The target is a virion structural protein.

Target sequence: MPITIDDRLGSPGHALSFDGALAVTDLSRSFLLGKSYRAYKAFTANTQLRFVATKPFLLTFQSLYCDAGQATAVITAGSTNGGTWTILPTKFPVNGVFLPAPTPTVVVEEGGTITGGTERERLRAASGAGVGIVNTVVSPRLLPAGTYSIGLTVTGTTAAIYTLEYTELETVPR

Starting binder: GEIHFYDLRTETDTWPAIVYKAGDDWIAEAVNENTGRNLAVSFPNLKSVEEALQEFVKELKEFI

A model of the two together, with the target as the first chain:
Amino acid sequence: MPITIDDRLGSPGHALSFDGALAVTDLSRSFLLGKSYRAYKAFTANTQLRFVATKPFLLTFQSLYCDAGQATAVITAGSTNGGTWTILPTKFPVNGVFLPAPTPTVVVEEGGTITGGTERERLRAASGAGVGIVNTVVSPRLLPAGTYSIGLTVTGTTAAIYTLEYTELETVPR
Amino acid sequence: GEIHFYDLRTETDTWPAIVYKAGDDWIAEAVNENTGRNLAVSFPNLKSVEEALQEFVKELKEFI
């Protein structure tokens, strides 16, 4: 499959997949209202997370770190759930200074099995002379409600950390 | 470091992309503008943005 490469000489010129200017404004307001959340999982062996959203949400940031070797995060949409899932204890609001954080409606869990679905995203961090790290910074993505699996794998890693930030939208602008 | 911006185009889609150096590693990310699918990869031991872009395009072809 051929891929043509155009050098953009500056910024990419794209911001968001859903009404970009309004999504940026809503992210700022949601952040100040405490509706932005961070979740992370430290892992030393392969594991799975699931992210269950009953409404559309903004996926604003992902990061994958490994101290050695390689770590991979594969995000799949529309999968089916199996096994036993437990609440991920390392989830918290990003901004708790101004208002008490509302109760999140997104559920983040770990430990079960996910089958099927469509691969949406892949992050791979590889260590060289130092640690391996990769961040997603191109733009926030508005994603539909659904169940997303996050398959976390490691090879030759003593410690890896996957971090996810997301924002629950209060309203779609009028 | 300096951030390099690209449009990586297939026959059907454009994947806005960035490539930049972080410490001794090169990092590349692309997002499909139509679907929101995302690939982000770090590459150790590469010497230039051109090498990083070439390796990233190979990985993007397999991801697509």

All structures and outcomes here are computed predictions, not experimental measurements.

## Step 1: S42P

Problem: What does S42P, in the binder's fourth strand, do to binding?

Solution: It is predicted to weaken binding greatly and is dropped. Binder Ser42 pairs its backbone with target Arg124 and hydrogen-bonds to the backbone of target Ala126. The variant cannot be placed reliably, plausibly because proline lacks the amide hydrogen used in strand pairing.

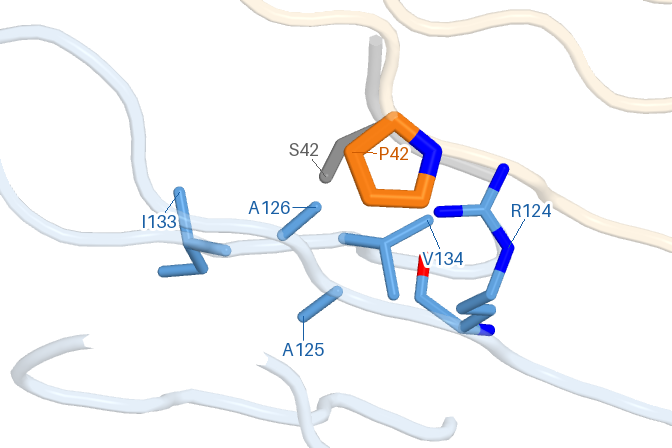
S42P laid onto the earlier pose, with the old side chain gray, the new one orange and target residues, including Arg124 and Ala126, blue. Throughout, dashed lines are the polar contacts of just the one model drawn; the text goes by what most predictions agree on, which may be fewer bonds.

## Step 2: N38E and F63E

Problem: How does the binder fare with N38E in its fourth strand and F63E in its helix?

Solution: The pair is predicted to impair binding and is discarded. Binder Asn38 and Phe63 both lie against target Glu121, so glutamates might be repelled. No dependable pose emerges, and neither replacement can be blamed alone.

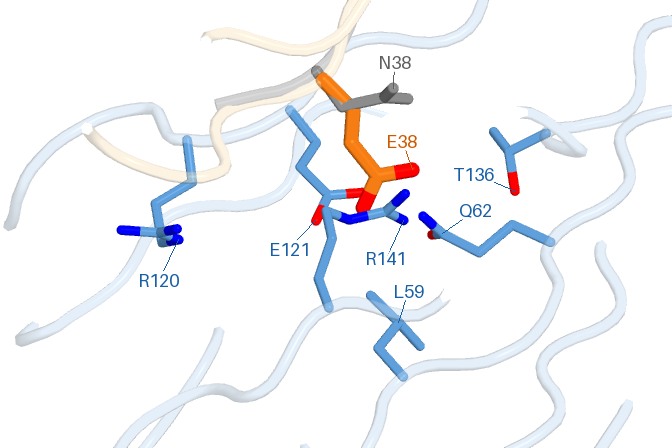
N38E overlaid on the earlier pose, near target Arg120, Glu121 and Arg141.

## Step 3: E33Y

Problem: What follows from E33Y in a binder loop?

Solution: Predicted binding is essentially unchanged, so binder Glu33 stays. It has no consistent partner, and tyrosine only grazes the target from Val138 to Arg141, suggesting a peripheral position.

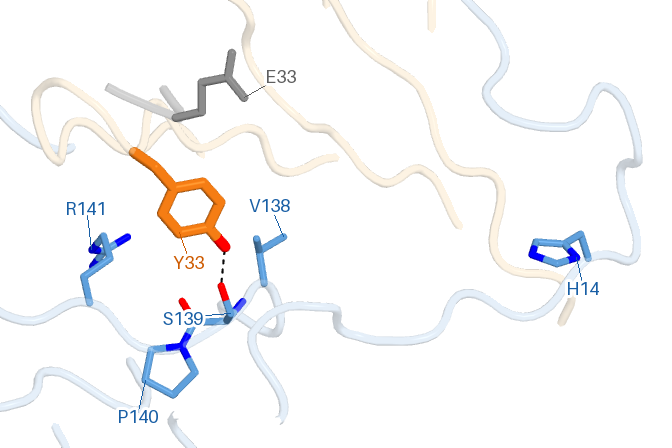
E33Y beside target Val138, Ser139, Pro140 and Arg141.

## Step 4: E29Q and A40F

Problem: What happens with E29Q and A40F, in the binder's third and fourth strands?

Solution: Together they are predicted to impair binding severely, and neither is kept. Binder Glu29 hydrogen-bonds to the backbone of target Val137 and Val138, while binder Ala40 pairs with target Arg122 and Arg124. Glutamine might accept those bonds less well, or phenylalanine might crowd the paired strands, but the variant's pose is too uncertain to tell.

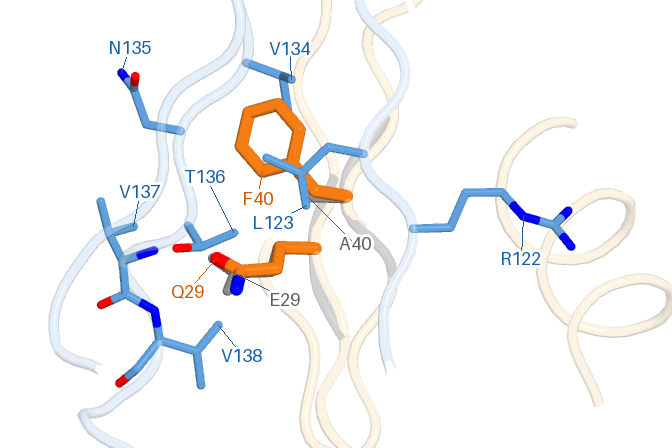
E29Q and A40F overlaid on the earlier pose, near target Arg122, Leu123, Val137 and Val138.

## Step 5: E59D

Problem: Does shortening an acidic side chain in the binder's helix, E59D, matter?

Solution: The replacement is predicted to weaken binding and is set aside. Binder Glu59 forms a salt bridge with target Arg124. Aspartate keeps the charge but may lack the reach, although there is no reliable pose to confirm this.

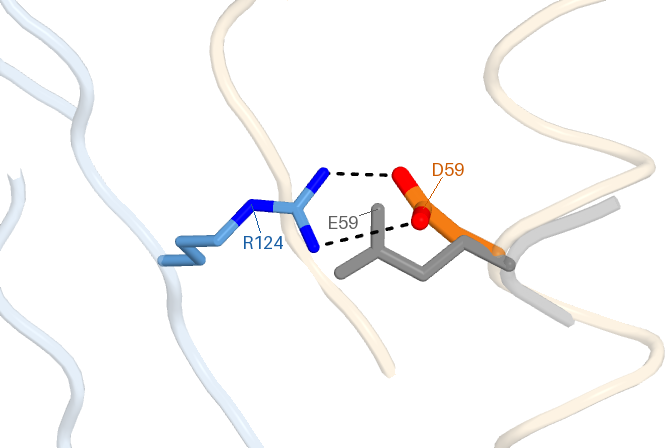
E59D with target Arg124.

## Step 6: F5Y

Problem: What does adding a hydroxyl through F5Y do in the binder's first strand?

Solution: It is predicted to improve binding, giving the best design so far. Binder Tyr5 preserves backbone pairing with target Arg8, while its packing shifts from target Gly10, Ser11 and Pro12 to Arg8, Pro12 and Ala15. The polar-tipped ring may fit this loop better, even though binder Asp7 now sits near the like-charged target Asp6.

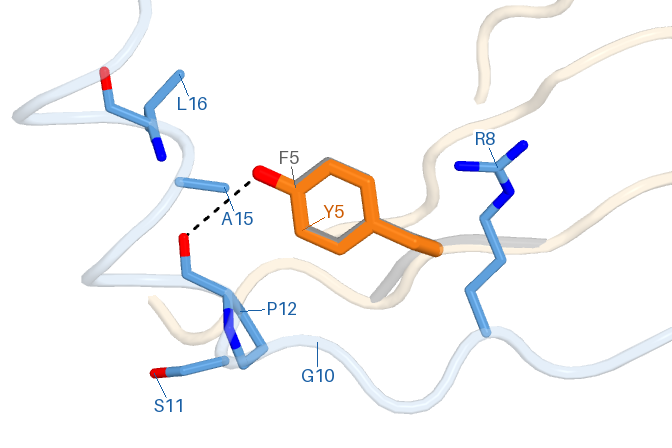
F5Y among target Arg8, Pro12 and Ala15.

## Step 7: S42L

Problem: How does the binder's fourth strand respond to S42L?

Solution: Leucine is predicted to impair binding, so binder Ser42 remains. Pairing with target Arg124 survives, and leucine rests against target Ala126, Gly132 and Ile133, but the hydrogen bond to Ala126 disappears. Added packing apparently cannot replace a small polar group here.

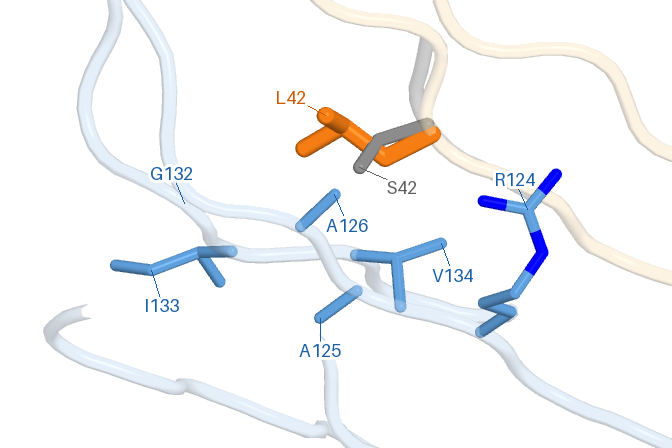
S42L near target Arg124, Ala126, Gly132 and Ile133.

## Step 8: A40W and V41Y

Problem: What comes of placing aromatics in the same strand with A40W and V41Y?

Solution: This combination is predicted to weaken binding sharply and is dropped. Binder Ala40 and Val41 both meet target Arg124, through backbone pairing and packing respectively. The variant has no trustworthy pose. Crowding at binder position 40 would fit both this result and step 4, but neither isolates it.

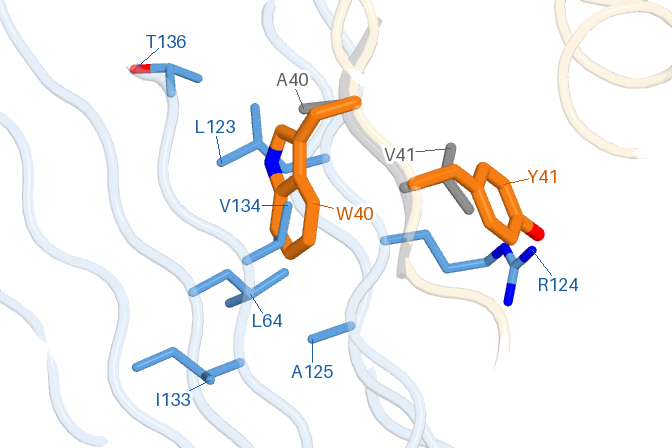
A40W and V41Y overlaid on the earlier pose, near target Leu123, Arg124 and Val134.

## Step 9: H4V

Problem: What is the effect of H4V in the binder's first strand?

Solution: Binding is predicted to stay about level, and binder His4 is retained. Valine generally suits strands, but neither side chain steadily engages the target.

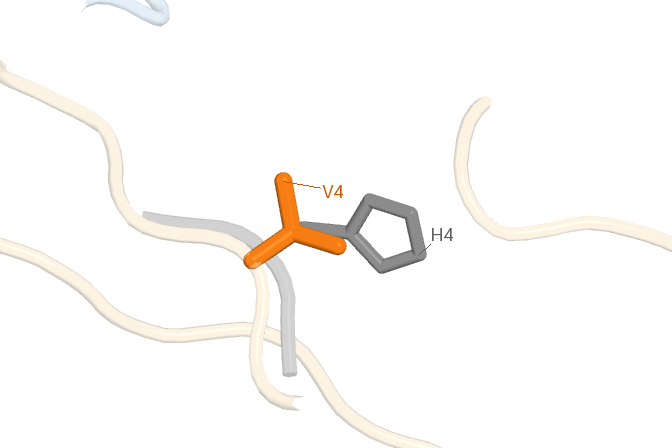
H4V, with no target residue close enough to draw.

## Step 10: V31Q

Problem: How does V31Q, in the binder's third strand, compare with the best design so far?

Solution: It is predicted to strengthen binding greatly and is carried forward. Binder Gln31 keeps valine's contact with target Val138, reaches target Arg141 and hydrogen-bonds to the backbone of target Ser139. The longer side chain's amide probably helps by satisfying an exposed backbone group.

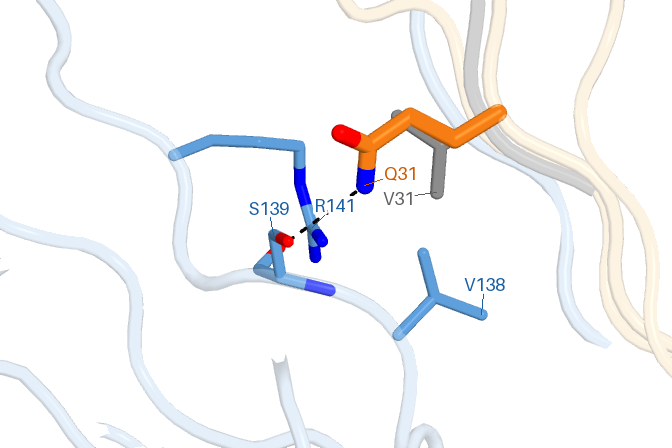
V31Q with target Val138, Ser139 and Arg141.

## Step 11: Y5F and N38F

Problem: What if the binder takes Y5F in its first strand and N38F in its fourth?

Solution: The pair is predicted to impair binding and is not adopted. Binder Phe38 adds packing against target residues including Leu123, Thr136 and Val138, but binder Gln31 loses its bond to target Ser139. Binder Phe5 also gives up target Ala15, reversing step 6. Either replacement could contribute.

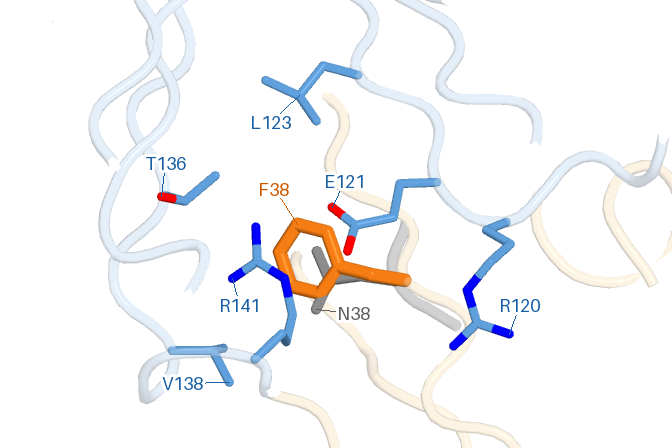
N38F among target Leu123, Thr136, Val138 and Arg141.

## Step 12: I27H and L53I

Problem: What do I27H in the binder's third strand and L53I in its helix do together?

Solution: They are predicted to improve binding, and both are kept. As before, binder position 27 skims target Ile133 and Val134, and position 53 leans on target Ile5. Elsewhere, binder Pro16 gains packing and binder Ser42 bonds to the backbone of target Ile133, while other contacts fade. The contacts offer no clear explanation.

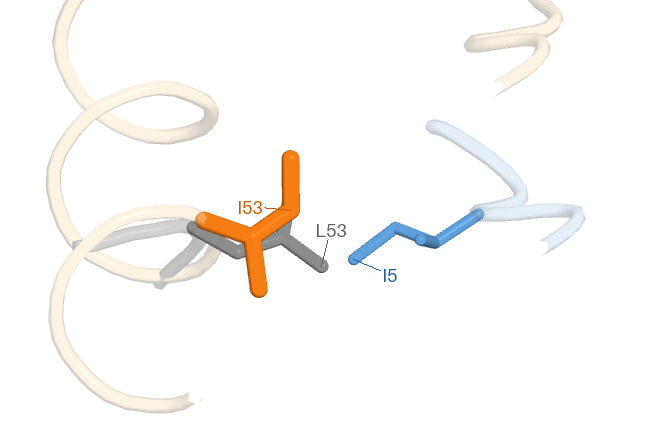
L53I beside target Ile5.

## Step 13: D25L and T35D

Problem: How do D25L in the binder's third strand and T35D in the following loop fare?

Solution: The combination is predicted to strengthen binding and becomes the best design so far. Binder Asp25 only brushes target Val131, whereas leucine also lightly meets target Ala126, Gly132 and Ile133, a nonpolar patch that may suit it better. Binder Asp35 keeps threonine's backbone hydrogen bond to target Arg120 and may complement its charge. Their contributions cannot be separated.

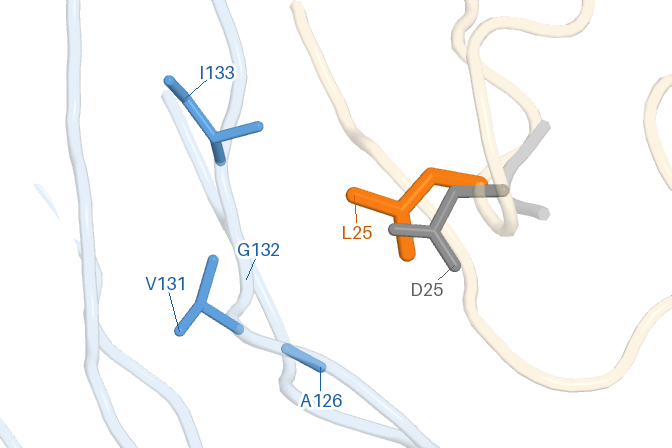
D25L near target Ala126, Val131, Gly132 and Ile133.

## Step 14: Y6R

Problem: What does a positive charge from Y6R do in the binder's first strand?

Solution: Predicted binding hardly moves, so binder Tyr6 stays. Arginine maintains packing with target Ile5 and Asp7 and adds a salt bridge to the latter. The cost of taking both charges out of water may offset their attraction.

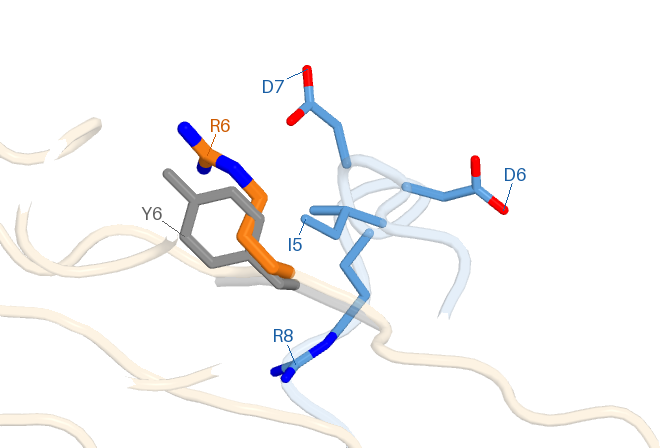
Y6R beside target Ile5 and Asp7.

## Step 15: R37K and L60I

Problem: What results from R37K in the binder's fourth strand and L60I in its helix?

Solution: These replacements are predicted to weaken binding and are discarded. Binder Lys37 still lies against target Arg120 but lacks arginine's hydrogen bond to the backbone of target Glu119. Binder Ile60 keeps contact with target Ile3. The missing bond is a plausible cause, though not an isolated one.

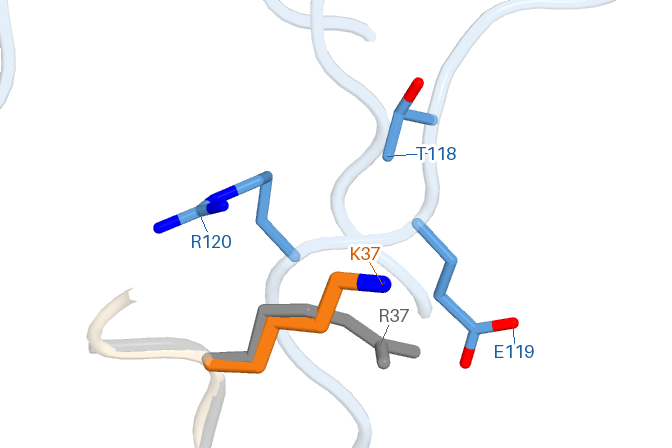
R37K with target Glu119 and Arg120.

## Step 16: Q54K

Problem: Does Q54K in the binder's helix alter binding?

Solution: No appreciable change is predicted, and the replacement is left out. Binder Gln54 only grazes target Ile5 and lysine finds no lasting partner, so little seems to be at stake.

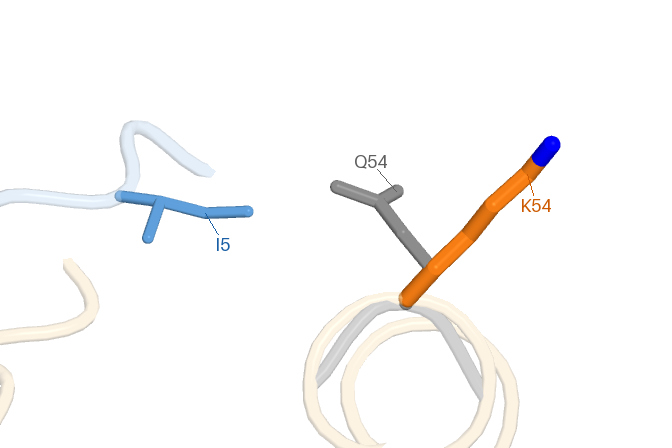
Q54K near target Ile5.

## Step 17: R37E

Problem: What does reversing a charge with R37E do in the binder's fourth strand?

Solution: It is predicted to impair binding greatly, so binder Arg37 remains. Contact with target Arg120 persists, but the bond to target Glu119 vanishes, as with lysine, and the acids may repel each other. Binder Gln31 also loses its bond to target Ser139, suggesting a wider disturbance.

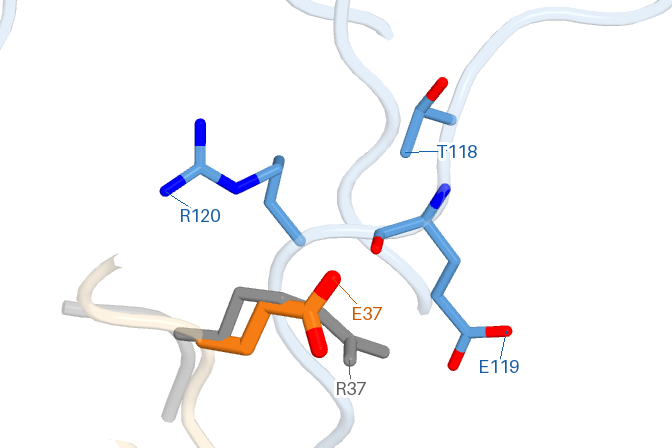
R37E with target Glu119 and Arg120.

## Step 18: L25I

Problem: How does moving a side-chain branch with L25I play out in the binder's third strand?

Solution: Isoleucine is predicted to weaken binding, so binder Leu25 is retained. Light contacts with target Val131 and Ile133 remain, but those with target Ala126 and Gly132 go. Leucine's shape may cover the patch better, though such faint contacts are thin evidence.

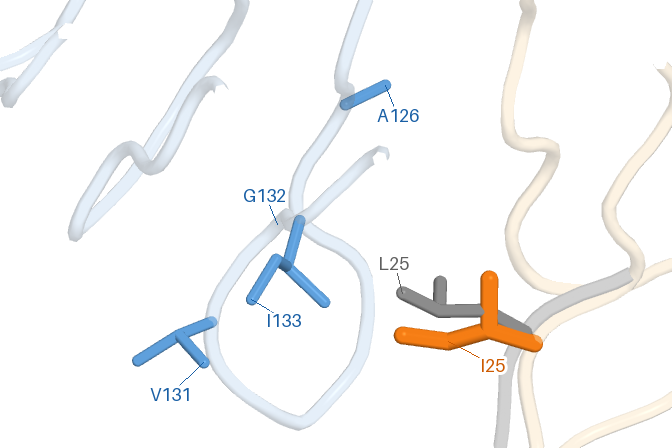
L25I near target Ala126, Val131, Gly132 and Ile133.

## What the predictions favor

The best design overall carries F5Y, D25L, I27H, V31Q, T35D and L53I, and is predicted to bind far better than the start.

Final binder: GEIHYYDLRTETDTWPAIVYKAGDLWHAEAQNENDGRNLAVSFPNLKSVEEAIQEFVKELKEFI

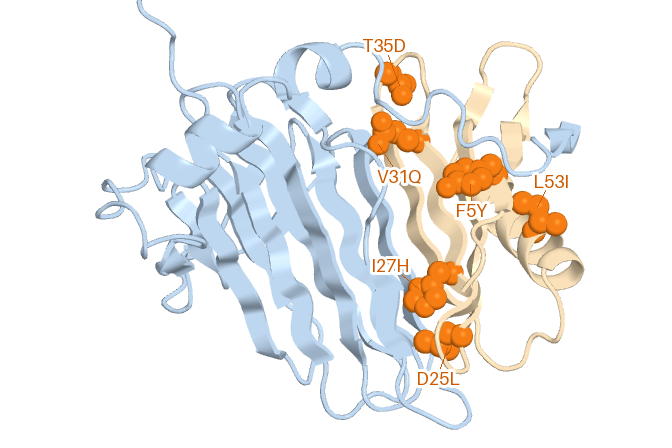
The final complex, with the target pale blue, the binder pale orange and side chains that differ from the start as orange spheres.

The predictions favor a binder that pairs backbones with the target: binder Tyr5, Asp7 and Arg9 along target Arg8, Asp6 and Thr4, and binder Asn38, Ala40 and Ser42 along target Arg120, Arg122 and Arg124. Nonpolar binder residues Leu8, Ile53, Val57 and Leu60 cover target Ile3 and Ile5.

Around this frame, they favor binder side chains that hydrogen-bond to the target's backbone: glutamine at 31, arginine at 37, serine at 42 and possibly glutamate at 29. Tyrosine is preferred at binder position 5, leucine over isoleucine at 25, and glutamate at 59 to reach target Arg124.

In the binder, the predictions argue against proline or leucine at 42, glutamate at 37 and aspartate at 59. Paired replacements also cast doubt on aromatics at 40 and on exchanging Asn38 or Phe63. Extra packing or another salt bridge does not by itself ensure stronger predicted binding.